# Shaping a nanobody against a bacterial acylphosphatase

An isoleucine on a β-strand of acylphosphatase from Hyphomicrobiales offers a binder two things at once: a greasy side chain to lean against and a backbone available for hydrogen bonds. Here a 125-residue nanobody meets that strand and a nearby helix. All structures and effects on binding below are computed predictions, not laboratory measurements.

Target sequence: MAQASNAREQMILRGEFSAGSFVPWIEAYAHKLGLTGIIQKADSGRIELQLEGPPELVDAMEVGCLLGPIDIWVETIERTPDTEPPQHRV

Starting nanobody: EVQLVESGGGLVQPGGSLRLSCAASGFTFSDYWMSWVRQAPGKGLEWIGRIYTDGSTSYNPSLKSLVTISRDNSKNTLYLQMNSLRAEDTATYYCAKLYTYHYYPLDPKLNYEYWGQGTTVTVSS

Predicted complex (target, then binder):
């Protein structure tokens, strides 16, 4: 049965971390929640995500990122409703 | 054309060390995450680790104490240093190119776009 109310949001995480310390945790946690999406950027101190799934689980993802692994310090998370991806007419 | 060519494999005694190389061409090497994976005879693929564009790394926890991944962007080359090798480390080792900046699916199976031909490491007395 198709989901009727999935949210699509961009999430930008900033803090004190490296891509190597945080990306695997993000991948594992999004999988556990059943969220889909992409990592658009992952550098030291900055990760940009596009997430899709039930709004409550996107909320849970944000809370999880704030609490993250013990070696991670997340200072801010910015969420924005994502625009629909461009429809390419190839 | 994307090409990944692994080298440096061979026969090594238990307890020994070996450094593998992966020469990359056909893409802007410094823009991409890169990974090492291996396949022991008769076994499935086992992820070893990944190196990101900021130079940081993530490792398979079971291998973290034995391996170090590095890259030299000026030579378009990825490295895998292996230490304290054991018979169970006998495998074909592959480097793999990952997506960066434009599309990294959160499903790990979709993170690998291109693979090399592999280089074989045999750990034996």
């Amino acid at each position: 049965m198709a989901q009727a109310s999935n949210a699509r949001e961009q999430m930008i995480l900033r803090g004190e971390f490296s891509a190597g310390s945080f990306v695997p945790w993000i991948e594992a946690y999004a999988h556990k929640l059943g969220l889909t999406g992409i990592i658009q950027k992952a550098d030291s101190g900055r990760i940009e995500l596009q997430l899709e799934g039930p709004p409550e689980l996107v909320d849970a993802m944000e809370v999880g990122c704030l609490l993250g692994p013990i070696d991670i310090w997340v200072e801010t998370i910015e969420r924005t409703p994502d625009t629909e991806p461009p429809q390419h007419r190839v | 054309e994307v090409q990944l060519v692994e080298s440096g494999g061979g026969l090594v005694q238990p307890g020994g060390s070996l450094r593998l190389s992966c020469a990359a061409s056909g893409f802007t090497f410094s823009d991409y995450w890169m990974s090492w994976v291996r396949q022991a005879p008769g076994k499935g693929l086992e992820w070893i680790g990944r190196i990101y564009t900021d130079g940081s790394t993530s490792y398979n926890p079971s291998l973290k104490s034995l391996v170090t991944i590095s890259r030299d962007n000026s030579k378009n080359t990825l490295y895998l240093q292996m230490n304290s090798l054991r018979a169970e480390d006998t495998a074909t080792y592959y480097c793999a190119k990952l997506y960066t900046y434009h599309y990294y699916p959160l499903d790990p199976k979709l993170n690998y776009e291109y693979w090399g031909q592999g280089t074989t490491v045999t750990v034996s007395s």

Numbering runs sequentially along each chain, not by an antibody scheme, and the isoleucine is target I39. At the start, the binder's CDR3 loop lies along target G37 to I39, while W33 in CDR1 touches target V23 and I39. CDR2 covers the helix, where binder R50 forms a salt bridge with target E27.

Each candidate carries substitutions in the binder and is compared with the parent sequence, the best design so far.

## Candidate 1: Y104F

The Y104F variant looks like a far better binder than the parent sequence in the prediction. In CDR3, Y104 touches only target I39, pairing with its backbone. F104 pairs with target G37 instead and nestles among E27, A30, T36, I38, I39 and L51. Binder H102 takes over the bond to I39, and binder T53 and Y101 gain contacts.

Losing the hydroxyl probably lets the ring settle between helix and strand, where a polar group would be costly to bury. Y104F carries forward.

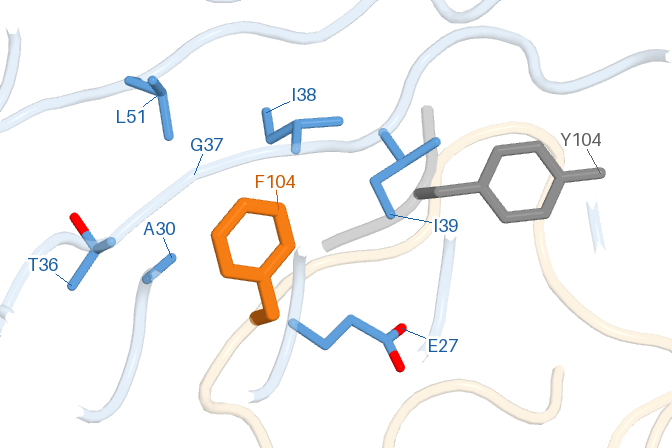
Y104F near target A30, G37, I39 and L51, with the old binder laid onto the new pose, the old side chain gray, the new one orange and target residues blue. Only one of the repeated predictions is pictured each time, with dashes for its possible hydrogen bonds; the text goes by what most predictions agree on, which may be fewer bonds.

## Candidate 2: Y101G and H102Y

With Y101G and H102Y, the binder is predicted to rank far below the parent sequence. Binder Y101 rests against target I38 and Q40, whereas glycine only grazes the strand. Y102 keeps the backbone bond to target I39 but trades histidine's hydrogen bond to E27 for simple contact. Lost packing and a floppier CDR3 may both matter, though this pair cannot apportion the blame.

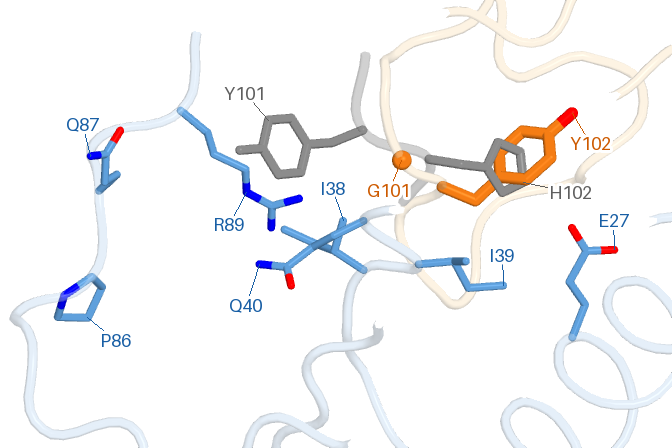
Y101G and H102Y beside target E27, I38, I39 and Q40.

## Candidate 3: Y101N and F104H

Together, Y101N and F104H make predicted binding weaker. N101 gives up tyrosine's hold on target I38 and Q40, and H104 exchanges phenylalanine's broad contacts for a backbone bond to target I39. The pose shifts and binder L106 pairs with target G37, as it does at the start. This fits the idea that the pocket disfavors polar rings, although either substitution could contribute.

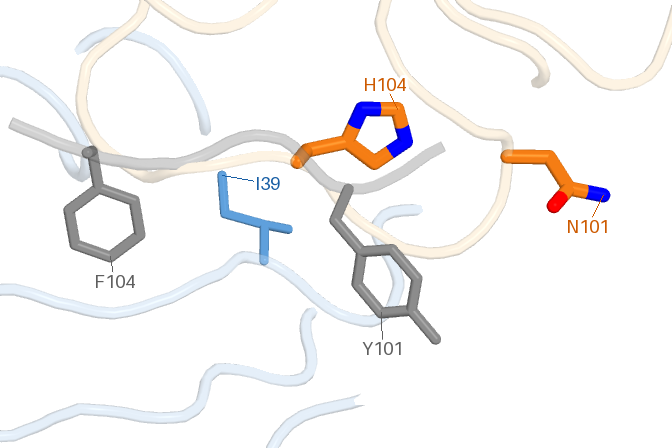
Y101N and F104H near target I39, with the old binder laid onto the new pose.

## Candidate 4: T100L and N111D

In the model, T100L and N111D render the binder stickier toward the target. Binder T100 only brushes target I39 and Q40, and L100, N111 and D111 have no lasting contact at all. Nearby, binder Y101 gains contact with target H88. The contacts explain little here, so the benefit may come indirectly, through the shape of CDR3. Both substitutions carry forward, their separate effects unknown.

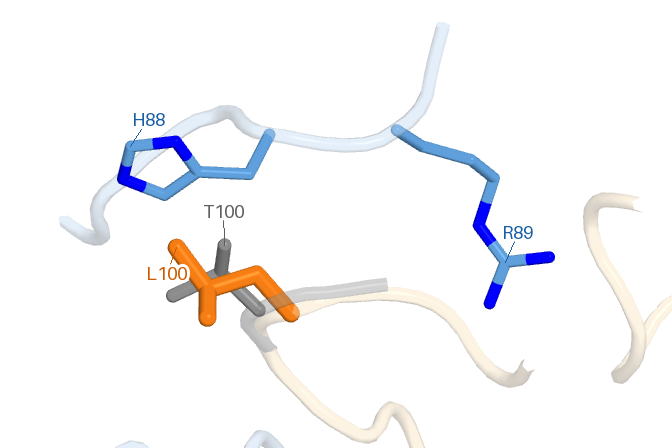
T100L with target H88 and R89.

## Candidate 5: Y103L

The Y103L variant is expected to be a weaker binder than the parent sequence. Binder Y103 lies against target I38 and R89 and hydrogen-bonds to the backbone of P86, linking the strand to a loop. Leucine moves toward target A30 and G37 as the pose shifts, and binder Y101 replaces H102 as the backbone partner of target I39. Leucine finds new contacts, but apparently cannot match tyrosine's reach.

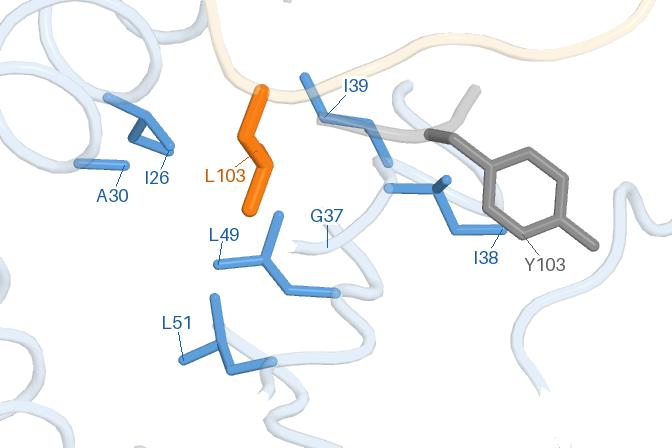
Y103L near target A30, G37, I38 and I39, with the old binder laid onto the new pose.

## Candidate 6: S56Q and F104N

When S56Q and F104N are modeled, the complex is greatly destabilized. In the parent sequence, S56 in CDR2 hydrogen-bonds to the backbone of target G20, and F104 fills its pocket. The variant cannot be placed reliably, so its contacts are unknown. Small, polar asparagine seems a poor stand-in for a phenyl ring, but glutamine could also be responsible.

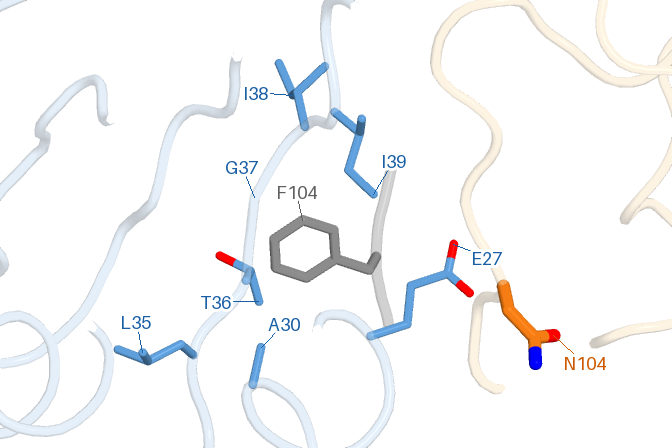
F104N near target A30, T36, G37 and I39, with the variant laid onto the earlier design's pose.

## Candidate 7: S56M

The S56M variant looks like a far worse binder than the parent sequence in the model. Methionine touches target G20 and D43 but lacks serine's hydrogen bond. Its neighbors suffer too: binder Y52 loses target A19 and G20, and binder D54 loses its bond to A19. Despite new contacts elsewhere, the longer side chain seems to disturb CDR2's close fit against the helix.

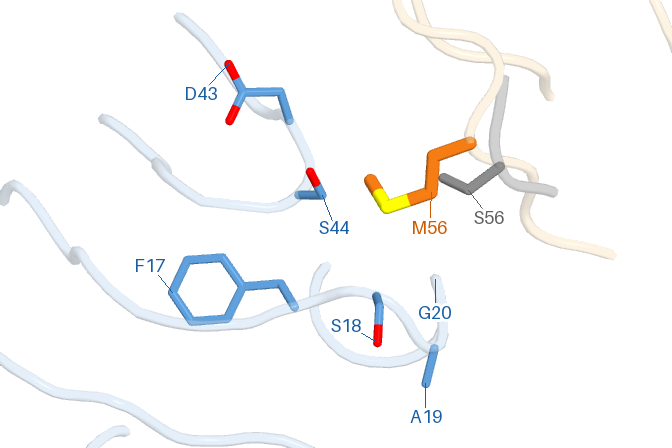
S56M beside target A19, G20 and D43.

## Candidate 8: H102Y

With H102Y alone, the binder is predicted to rank below the parent sequence. Tyrosine keeps histidine's backbone bond to target I39, adds packing there and hydrogen-bonds to E27. Meanwhile, binder Y101 loses target H88 and binder P105 loses target T36, so the larger ring may unsettle the loop. Candidate 2 falls further, suggesting that Y101G has its own cost, though the parent sequences differ.

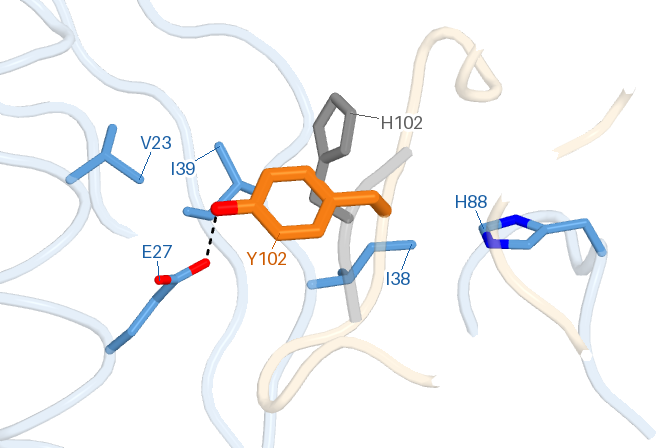
H102Y with target E27, I39 and H88.

## Candidate 9: E113Y

E113Y makes computed binding much weaker. Neither glutamate nor tyrosine at this late CDR3 position keeps in touch with the target, so the contacts do not explain the drop. The lost negative charge or an altered loop shape might be involved.

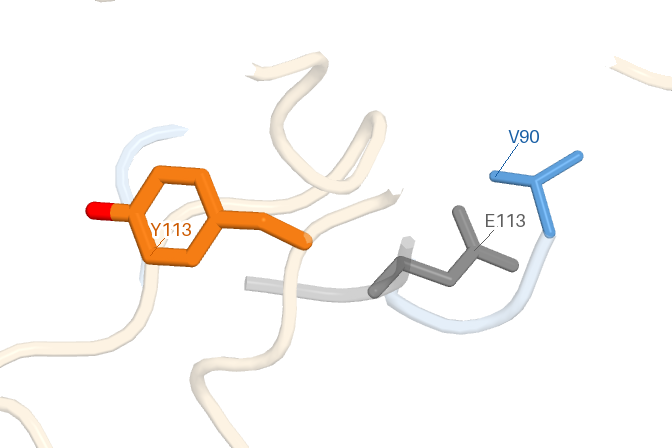
E113Y with target V90.

## Candidate 10: Y99E

Y99E is predicted to render the binder less sticky toward the target. In CDR3, Y99 lightly touches target V90, while glutamate finds no stable partner, and binder Y101 loses target H88. The aromatic ring may help support the loop. Adding negative charge to CDR3 is evidently no general recipe.

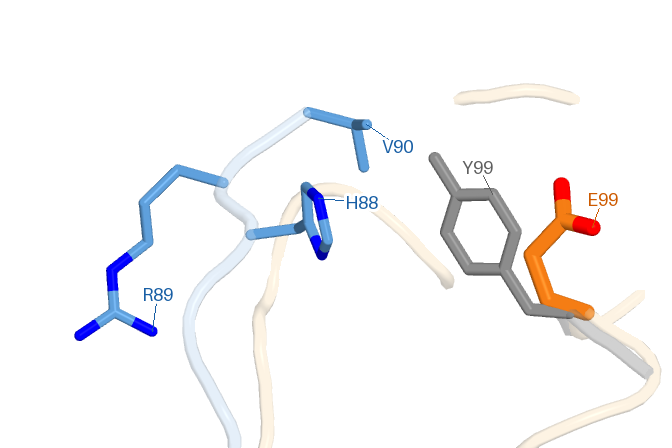
Y99E near target H88, R89 and V90.

## Candidate 11: S56H

The S56H variant is a much weaker predicted binder than the parent sequence. Serine bonds to the backbone of target G20, but with histidine no dependable arrangement of the complex emerges. Histidine can form hydrogen bonds too, so its bulk is the likelier problem, as with methionine.

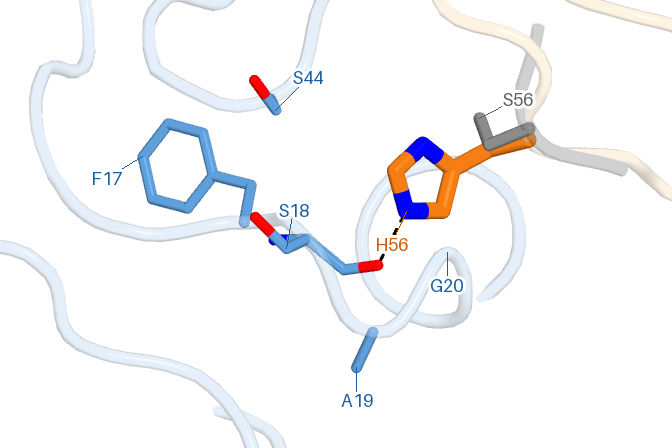
S56H beside target S18, A19 and G20.

## Candidate 12: Y52T

When Y52T is modeled, the complex is strongly destabilized. In CDR2, Y52 covers target A19, G20 and V23, whose modest size lets a flat ring approach the helix. The threonine variant's placement is too uncertain to read contacts from. Its short, branched side chain presumably cannot cover the same patch.

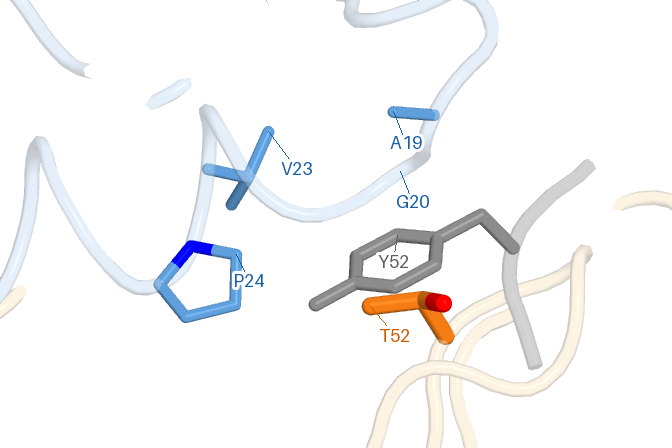
Y52T with target A19, G20, V23 and P24.

## Candidate 13: H102M and Y103Q

The variant with H102M and Y103Q looks far worse than the parent sequence in predicted binding. M102 preserves the backbone bond to target I39 and touches E27. Q103 only skims target G37 and I38, giving up tyrosine's contacts with P86 and R89. That echoes Y103L, but neither substitution is tested alone.

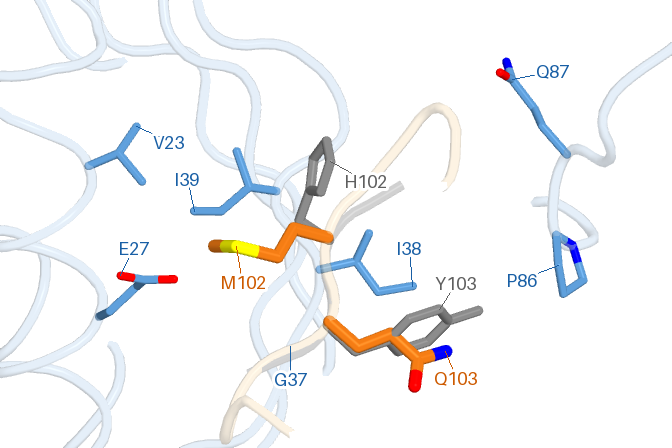
H102M and Y103Q near target E27, I38, I39 and P86.

## Candidate 14: S56D

With S56D, the binder is expected to rank far below the parent sequence. Aspartate keeps a bond to the backbone of target G20 and adds bonds to S18 and the A19 backbone, while binder D54 loses its own bond to A19. The two aspartates may compete and repel each other. Like every replacement tried here, aspartate is also larger than serine, and extra hydrogen bonds do not rescue it.

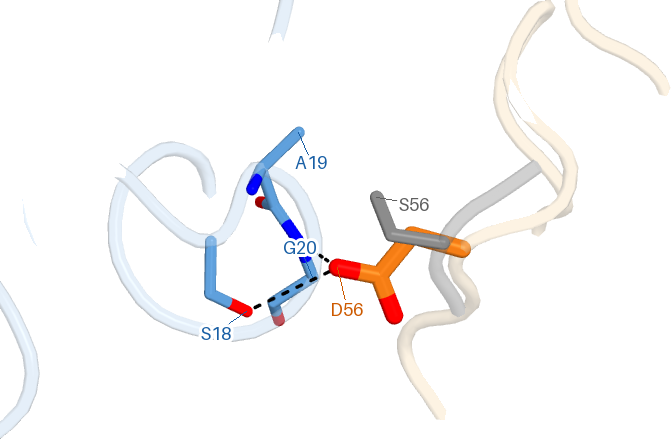
S56D beside target S18, A19 and G20.

## Candidate 15: L110D

L110D makes predicted binding stronger. In CDR3, L110 scarcely reaches target R89, whereas D110 hydrogen-bonds to it through the binder's backbone. Binder L100 also gains a backbone pairing with target V90, although binder Y101 loses target H88.

A negative side chain plausibly suits the neighborhood of an arginine better than leucine does, even though no salt bridge appears. L110D carries forward.

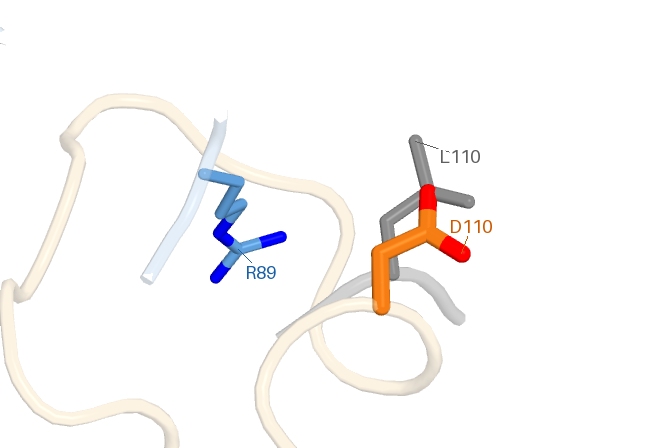
L110D with target R89.

## Candidate 16: L106N

In the model, L106N leaves the binder about as sticky as the parent sequence. Leucine makes only glancing contact with target R89, and asparagine has no regular partner, while binder F104 picks up target E27. In this pose, position 106 of CDR3 seems to contribute little. The parent sequence keeps its leucine.

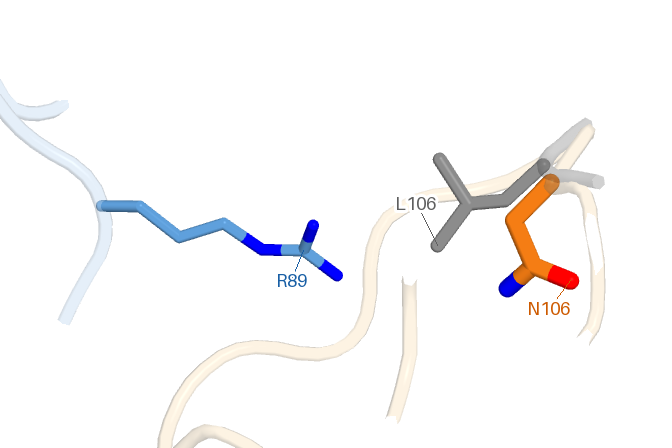
L106N with target R89.

## Candidate 17: H102F

The H102F variant is predicted to be a much weaker binder than the parent sequence. Phenylalanine still touches target I39 but loses histidine's backbone bond to it. Binder L100 also lets go of target V90, and binder Y101 of target P86. Since tyrosine keeps that bond and still falls short, histidine's compact, polar ring probably suits this position better than either larger ring.

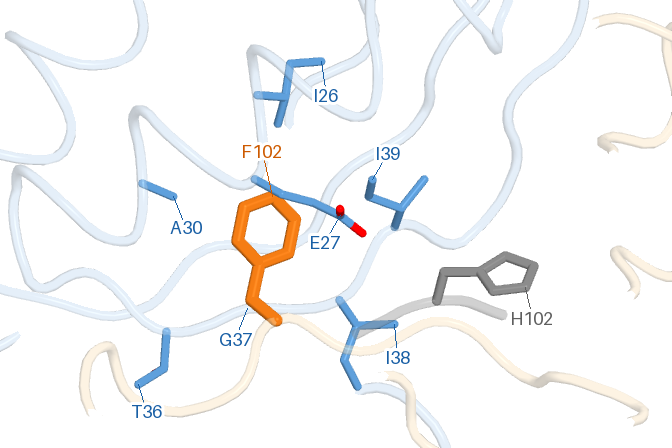
H102F near target E27, G37, I38 and I39, with the old binder laid onto the new pose.

## The best design

Candidate 15 is the best of the series, carrying T100L, Y104F, L110D and N111D. It is predicted to bind far better than the start, and its interface is modeled with confidence.

Final sequence: EVQLVESGGGLVQPGGSLRLSCAASGFTFSDYWMSWVRQAPGKGLEWIGRIYTDGSTSYNPSLKSLVTISRDNSKNTLYLQMNSLRAEDTATYYCAKLYLYHYFPLDPKDDYEYWGQGTTVTVSS

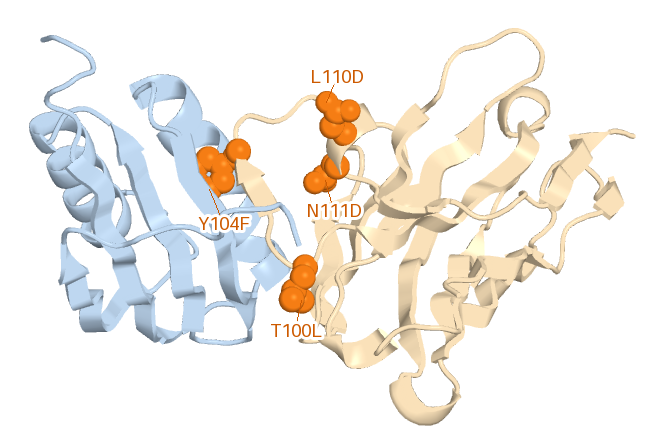
The whole final complex, with the target pale blue, the binder pale orange and side chains that differ from the start as orange spheres.

## What this target wants

The predictions favor a CDR3 that pairs with the target's strand, binder H102 with target I39 and binder F104 with target G37. Position 104 does best with a nonpolar aromatic ring reaching target A30 and L51, and position 102 with histidine. Tyrosines at binder 101 and 103 span from target I38 to the loop containing P86 and R89. Near that loop, the predictions favor binder Y99, D110 and, as a pair, L100 and D111.

At the helix, they favor a broad ring at binder 52 and a small serine at 56. Binder W33, R50 and D54 supply packing, a salt bridge and hydrogen bonds, respectively, but no candidate tests them.

The changes to avoid, by these predictions, are anything larger than serine at 56, polar groups at 104, bigger rings at 102 and removal of the interface tyrosines. Binder position 106 tolerates asparagine, but a lack of contacts does not make a position safe to change: at 113, glutamate is strongly favored over tyrosine.